Shaping a minibinder against a nuclear transport factor 2 family protein

The starting design is a helical minibinder of 81 residues that rests its second and third helices against a nuclear transport factor 2 family protein from Actinomycetes. All structures and binding effects described here are computed, not observed.

Target sequence: MTAITGSAQKIADEFVRAWLGGNIDEALSFVSEGIVCEAPNGRFEGLERYRQFLEPFTSTLISSSVIGVLGDDTHAATVYTTETPFAKDFRGIDYLTLENGKITHILSVFDLSPLIQAGGNPQH

Starting binder sequence: MVEEFERLLREGKRLIPKVKDSHKRAESLRFLRALEKNWRAFMRYEEEHPGEAPDQPIFIMEAYLALIRPLVAYVKRLVAQ

The two are predicted to dock like this:
């Protein structure tokens, strides 16, 4: 068995590099029109809602790196780190489900705590 | 949420010219302009799709606040230097 046999892993690698690089249209070309994205801050359905969630974040990136991409033919995880004006090491993971060469579900995992601490008002 | 984002956007526009470091001033302005452009496109989409999936616009607005709040706080720290 060769080390690289997963079609989801290959697509995930292209996907994460595209959106981290600011090529949102290219990234969305790998995503199903019926995409469901579940993130710490909410659930987003459809390409336009997903783009509305993703694009503003990518527009504030100073730098980014792909830490790793792991997967098989149907699922993949992309691990990345980013730098923004308010966080030097903001890390995230996207767990991707693929069907027929398109991403149909994204479970996005990132820590809301740095964003809340950097600019939020916790007075409740 | 709309009122808070718009207020922070105006505050950022007022403060960024006061940032002494020209590189950080330009970078902060670029980020603020990108957020503004994306925000305007989102608001236009909402006007064209009233009542569509009412929870999702809330989540999107919360994401915008999570970006603009720390950006403006960062700009305030830069101005204080």

On the binder's second helix, Phe31 lies against target Thr60, Leu61, Ile62 and Pro85, while Tyr45 and Glu46 meet target Arg49. The third helix runs from Gln56, hydrogen-bonded to the backbone of target Glu45, to Pro70 and Tyr74, beside target Phe86 and Pro85. Each step is compared with the best design so far, called the working design.

Step 1 puts glycine in place of binder Pro57, and the predicted hold on the target is tighter. Proline rested against target Arg49, which glycine only grazes, but binder Glu52 gains a backbone hydrogen bond to that arginine. A more flexible backbone may let the neighboring loop settle closer. The glycine is kept.

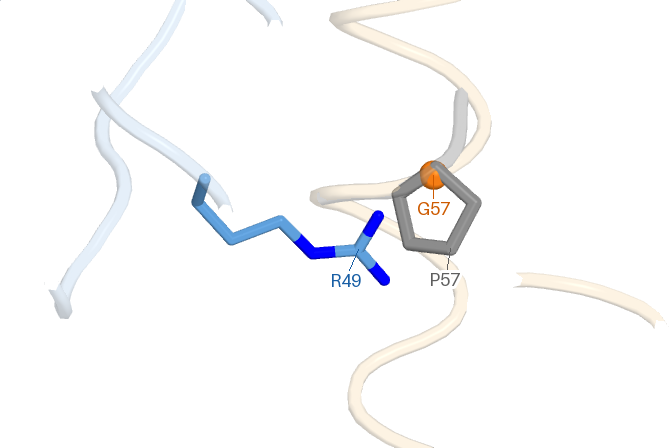
Glycine in place of binder Pro57 near target Arg49, with the old residue gray, the new one orange and the target blue. Here and below, any dashes link polar atoms that lie close in one sampled model; the discussion ignores those that don't recur across predictions.

For isoleucine in place of binder Ala66, in step 2, the computed verdict is improved binding. Alanine hardly reached target Leu115, whereas isoleucine packs against it, probably burying more nonpolar surface. Although binder Leu67 loses contact with target Phe86, the substitution joins the working design.

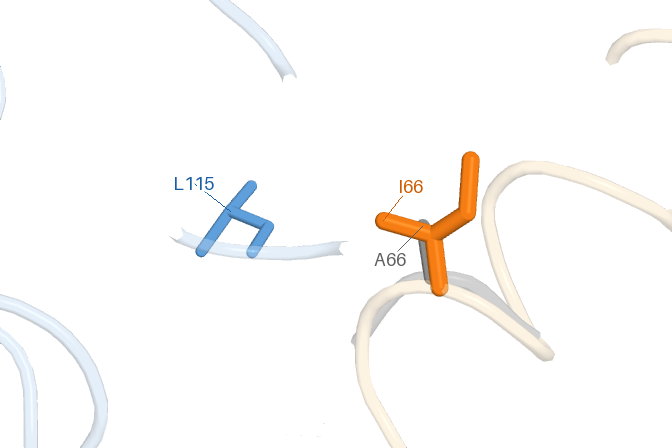
Isoleucine in place of binder Ala66, beside target Leu115.

In step 3, aspartate in place of Tyr45 renders the binder far less potent in predicted binding. The ring lay against target Glu48 and Arg49; aspartate instead hydrogen-bonds to target Gln52, and binder Phe59 picks up target Asn41. Lost packing and a negative charge near target Glu48 may both contribute. Tyrosine stays.

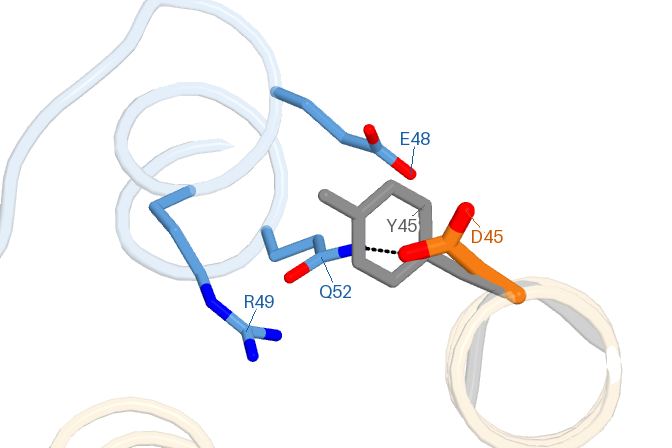
Aspartate in place of binder Tyr45, with target Glu48, Arg49 and Gln52.

Step 4 pairs phenylalanine in place of binder Asn38 with leucine in place of Tyr64, leaving the modelled hold far looser. The original residues touched target Glu55 and Pro56, respectively. The variant cannot be placed reliably, so its contacts offer no explanation, and neither substitution can be singled out. Both are dropped.

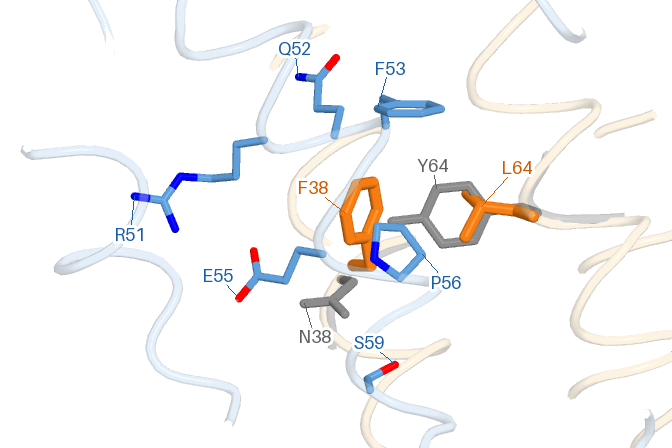
Phenylalanine and leucine in place of binder Asn38 and Tyr64, laid onto the earlier pose near target Glu55 and Pro56.

With tryptophan in place of binder Ala53 and tyrosine in place of Pro70, the verdict in step 5 is much worse predicted binding. The binder adopts a different pose. Position 53 moves from the edge of target Arg49 to Ile116, and position 70 leaves target Phe86, Ala118 and Gly119 for His75 and Tyr95. The shift suggests that the pair fits the original site poorly, and it is set aside.

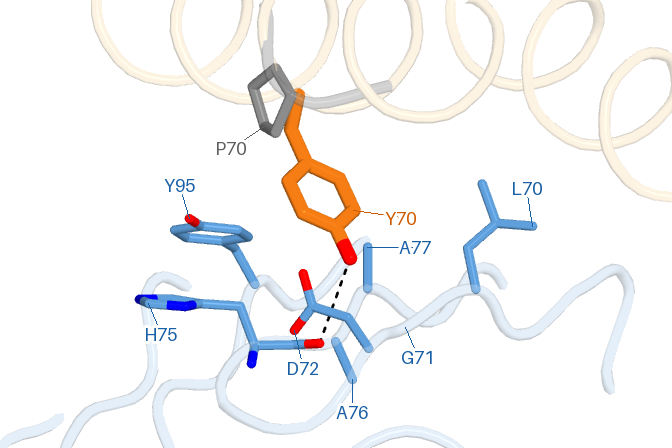
Tyrosine in place of binder Pro70 near target His75 and Tyr95, with the old binder laid onto the new pose.

Step 6 takes tyrosine in place of Pro70 alone, which is predicted to make the binder bind far less strongly. Tyrosine still touches target Phe86 and Ala118, but both it and binder Arg69 lose target Gly119, while binder Asn38 gains a hydrogen bond to target Ser59. The compact proline apparently fits this spot better, and it is retained.

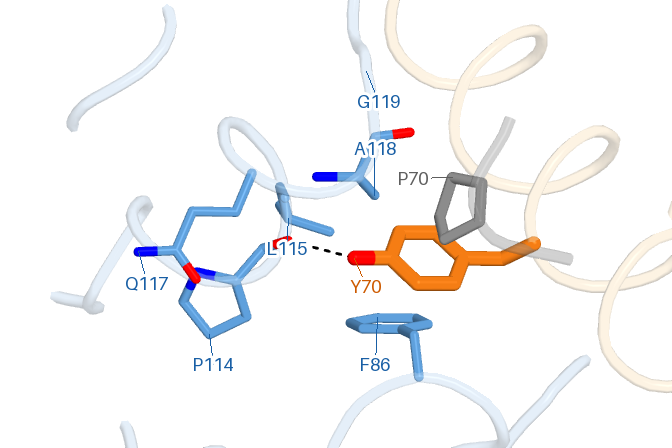
Tyrosine in place of binder Pro70, with target Phe86, Ala118 and Gly119.

Proline in place of binder Arg7 and lysine in place of Tyr64, in step 7, leave the predicted hold far looser. No dependable pose emerges, and neither is kept. Arg7 had no steady target contact, but proline could disturb the first helix, while lysine removes the ring that met target Pro56. Steps 4 and 7 both implicate Tyr64 without isolating it.

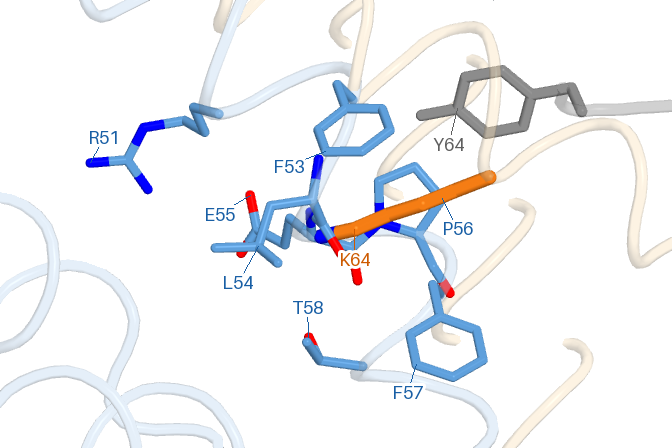
Lysine in place of binder Tyr64, laid onto the earlier pose near target Pro56.

Step 8 combines serine in place of binder Asn38 with aspartate in place of Tyr45, and computed binding is greatly worsened. Serine gives up target Glu55 and only brushes Pro56. Aspartate again trades packing for a hydrogen bond to target Gln52. Since aspartate was costly alone, the serine's share is unclear. The working design is unchanged.

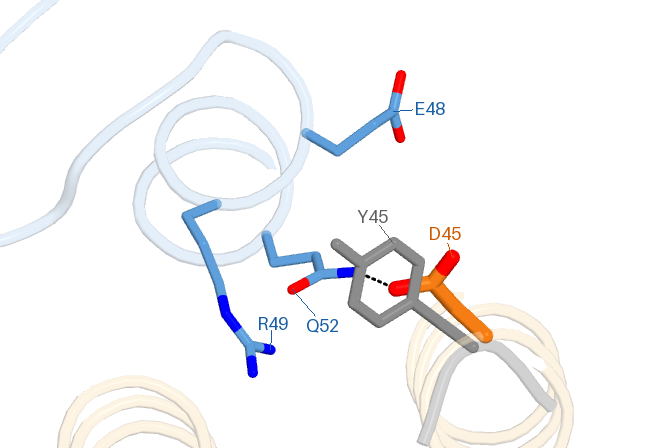
Aspartate in place of binder Tyr45, near target Glu48, Arg49 and Gln52.

In step 9, lysine in place of Ala34 and leucine in place of Ala63 render the binder more potent in predicted binding. Both alanines scarcely met the target. Lysine now lies against target Ser59, and leucine reaches the nonpolar cluster of target Phe53, Pro56 and Phe57. Nearby contacts rearrange: binder Asn38 hydrogen-bonds to target Ser59, while binder Ile60 and Leu67 release target Phe53 and Phe57, respectively. Filling the cluster plausibly helps, though the substitutions are not tested apart. Both are carried forward.

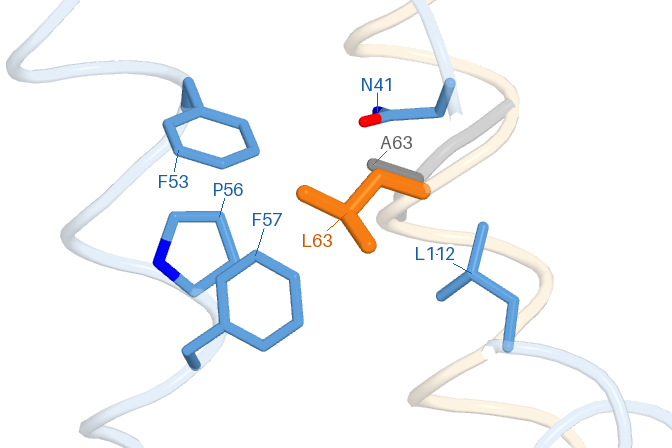
Leucine in place of binder Ala63, with target Phe53, Pro56 and Phe57.

Glutamine in place of binder Glu27, in step 10, leaves the modelled hold about as it was. Either side chain merely skims target Ile62, so the charge seems to matter little at this edge. Glutamate remains.

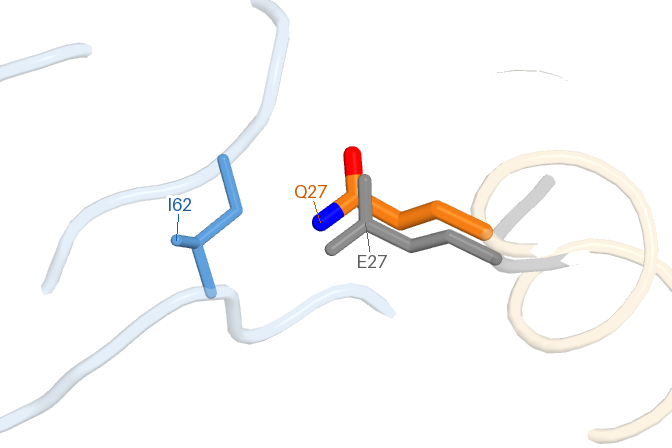
Glutamine in place of binder Glu27, beside target Ile62.

For methionine in place of binder Ile60, in step 11, the predicted verdict is much worse binding. Methionine keeps target Phe44 and Gln52 and adds Phe53. Elsewhere, however, binder Leu35 loses target Pro56, binder Phe42 loses target Gln52, and binder Ala53 loses its backbone hydrogen bond to target Arg49. The longer side chain may gain its contact by unseating others. Isoleucine stays.

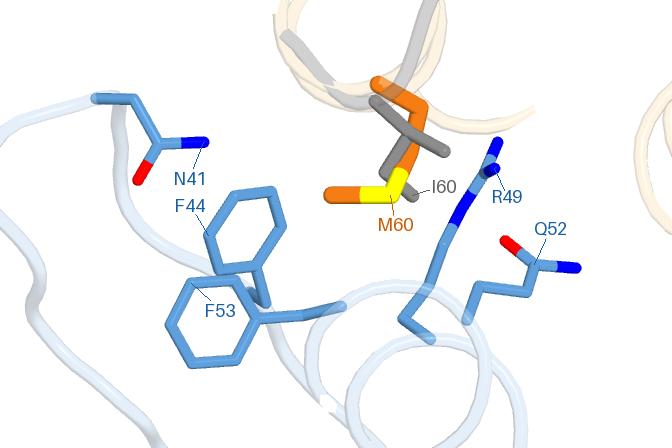
Methionine in place of binder Ile60, with target Phe44, Gln52 and Phe53.

Step 12 puts asparagine in place of Leu67, making the binder neither appreciably stronger nor weaker in predicted binding. Both residues touch target Pro56. New contacts, including a backbone hydrogen bond between binder Phe59 and target Asn41, may offset binder Arg69 parting from target Gly119. The working design keeps leucine.

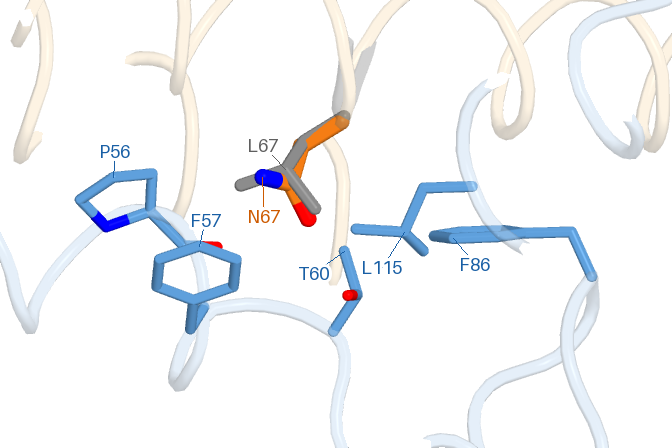
Asparagine in place of binder Leu67, near target Pro56 and Phe57.

Phenylalanine in place of binder Pro70 and isoleucine in place of Tyr74, in step 13, leave the computed hold far looser. Local contacts survive, and phenylalanine even adds target Leu115. Yet binder Leu35 loses target Pro56 and Ser59, and binder Asn38 loses its hydrogen bond to that serine. A bulky ring at position 70 is a likely cause, given step 6, though isoleucine may contribute. Neither is adopted.

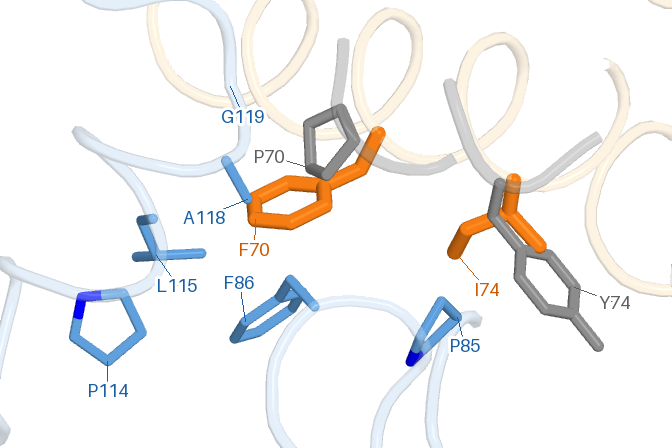
Phenylalanine and isoleucine in place of binder Pro70 and Tyr74, with target Pro85, Phe86 and Leu115.

Step 14 tries aspartate in place of binder Tyr45 in the current working design, and the verdict is worse predicted binding. Here tyrosine packed against target Glu48, Arg49 and Gln52. Aspartate offers only the hydrogen bond to target Gln52, seemingly a poor exchange for the broad ring, and is not kept.

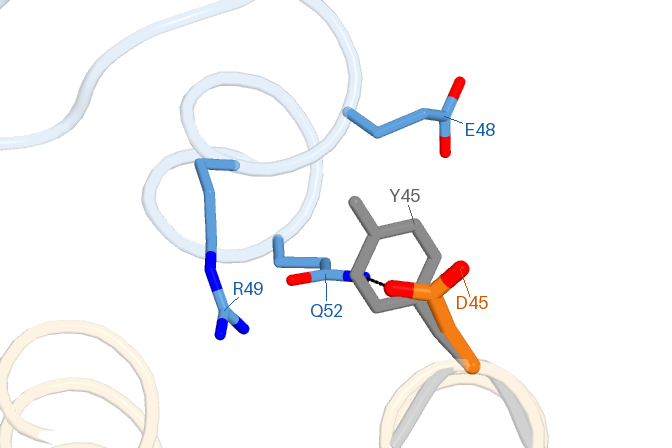
Aspartate in place of binder Tyr45, alongside target Glu48, Arg49 and Gln52.

In step 15, tyrosine in place of Phe42 and tryptophan in place of Glu46 render the binder far less potent in modelled binding. Tyrosine preserves contact with target Gln52, but tryptophan forfeits the salt bridge to target Arg49 and finds no steady partner. Binder Ala53 also loses its hydrogen bond to that arginine, and binder Leu35 leaves target Pro56. The lost charge pair is a plausible cause, though not isolated. Both substitutions are dropped.

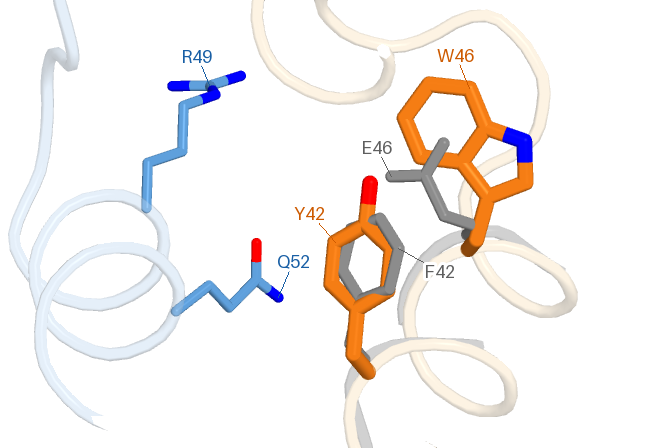
Tyrosine and tryptophan in place of binder Phe42 and Glu46, with target Arg49 and Gln52.

Glutamine in place of binder Phe42, in step 16, leaves the predicted hold essentially unchanged. Glutamine still lies against target Gln52 and adds a hydrogen bond, which may compensate for the missing ring. Binder Leu35 shifts from target Pro56 to Thr60, and binder Leu63 gains target Leu112. Phenylalanine is retained.

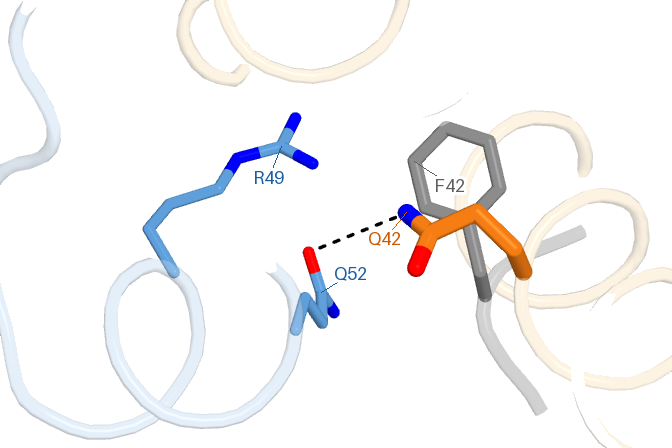
Glutamine in place of binder Phe42, with target Arg49 and Gln52.

With valine in place of binder Glu27 and arginine in place of Tyr45, the computed verdict in step 17 is much worse binding. Valine loses an already faint contact with target Ile62. Arginine forms a salt bridge with target Glu48 but abandons target Arg49 and Gln52. Losing the ring probably matters more, although valine is not tested alone. Neither is carried forward.

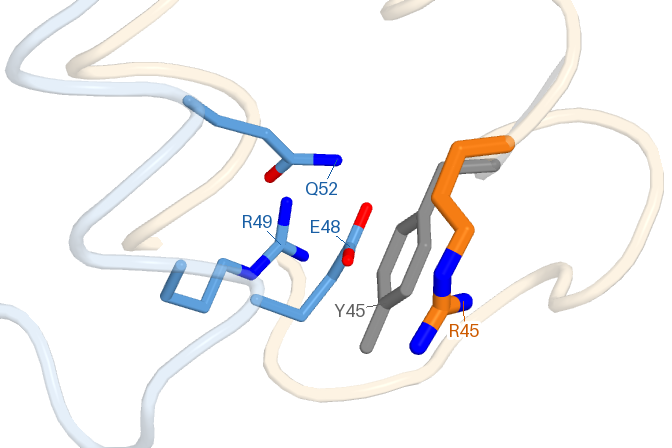
Arginine in place of binder Tyr45, with target Glu48, Arg49 and Gln52.

In step 18, tyrosine in place of Gln56 and methionine in place of Leu71 are predicted to make the binder bind far less strongly. Tyrosine moves a hydrogen bond from the backbone of target Glu45 to that of Arg49 and loses target Arg43. Binder Glu46 loses its salt bridge to target Arg49, while binder Glu52 forms one in exchange for its backbone hydrogen bond. Methionine keeps target Phe86 and adds Thr60. The disturbed polar network may explain the loss, but the two effects cannot be separated. Both are set aside.

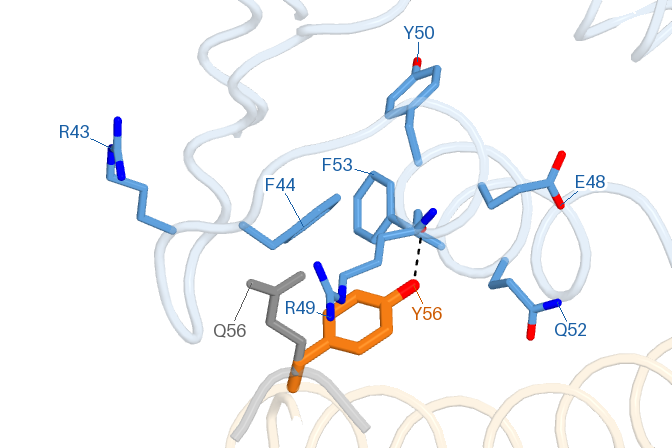
Tyrosine in place of binder Gln56, with target Arg43, Phe44 and Arg49.

The best design overall is that of step 9, carrying Lys34, Gly57, Leu63 and Ile66. Its predicted binding is far better than that of the starting design, and its interface is modelled with confidence.

Final binder sequence: MVEEFERLLREGKRLIPKVKDSHKRAESLRFLRKLEKNWRAFMRYEEEHPGEAPDQGIFIMELYLILIRPLVAYVKRLVAQ

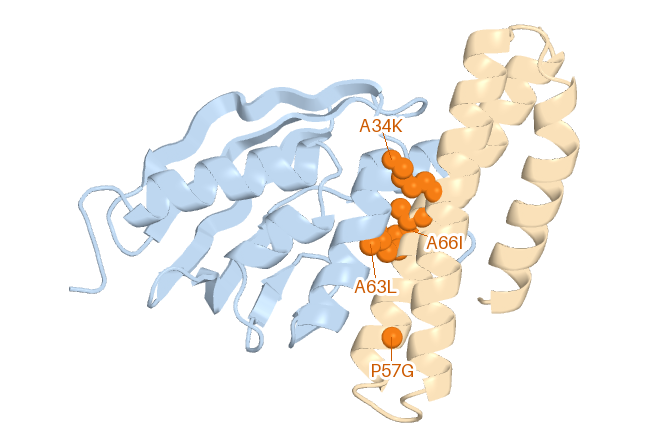
The final complex, with the target pale blue, the binder pale orange and the side chains that differ from the start as orange spheres.

Against this target, the predictions favor substantial aliphatic side chains on the binder's third helix: Ile66 against target Leu112, Leu115 and Ile116, and Leu63 against target Phe53, Pro56 and Phe57, the leucine tested only alongside binder Lys34. Around target Arg49, they favor a binder with an aromatic Tyr45, an acidic Glu46 and a flexible Gly57. Support for keeping binder Glu46, the hydrogen-bonding Gln56 and the aromatic Tyr64 comes only from paired substitutions.

Binder positions 27 and 42 tolerate glutamine, and position 67 tolerates asparagine, without predicted gain. The predictions argue against a charged residue in place of Tyr45, a large ring in place of Pro70 and methionine in place of Ile60. Each can make a new local contact while costing the binder others that appear to matter more.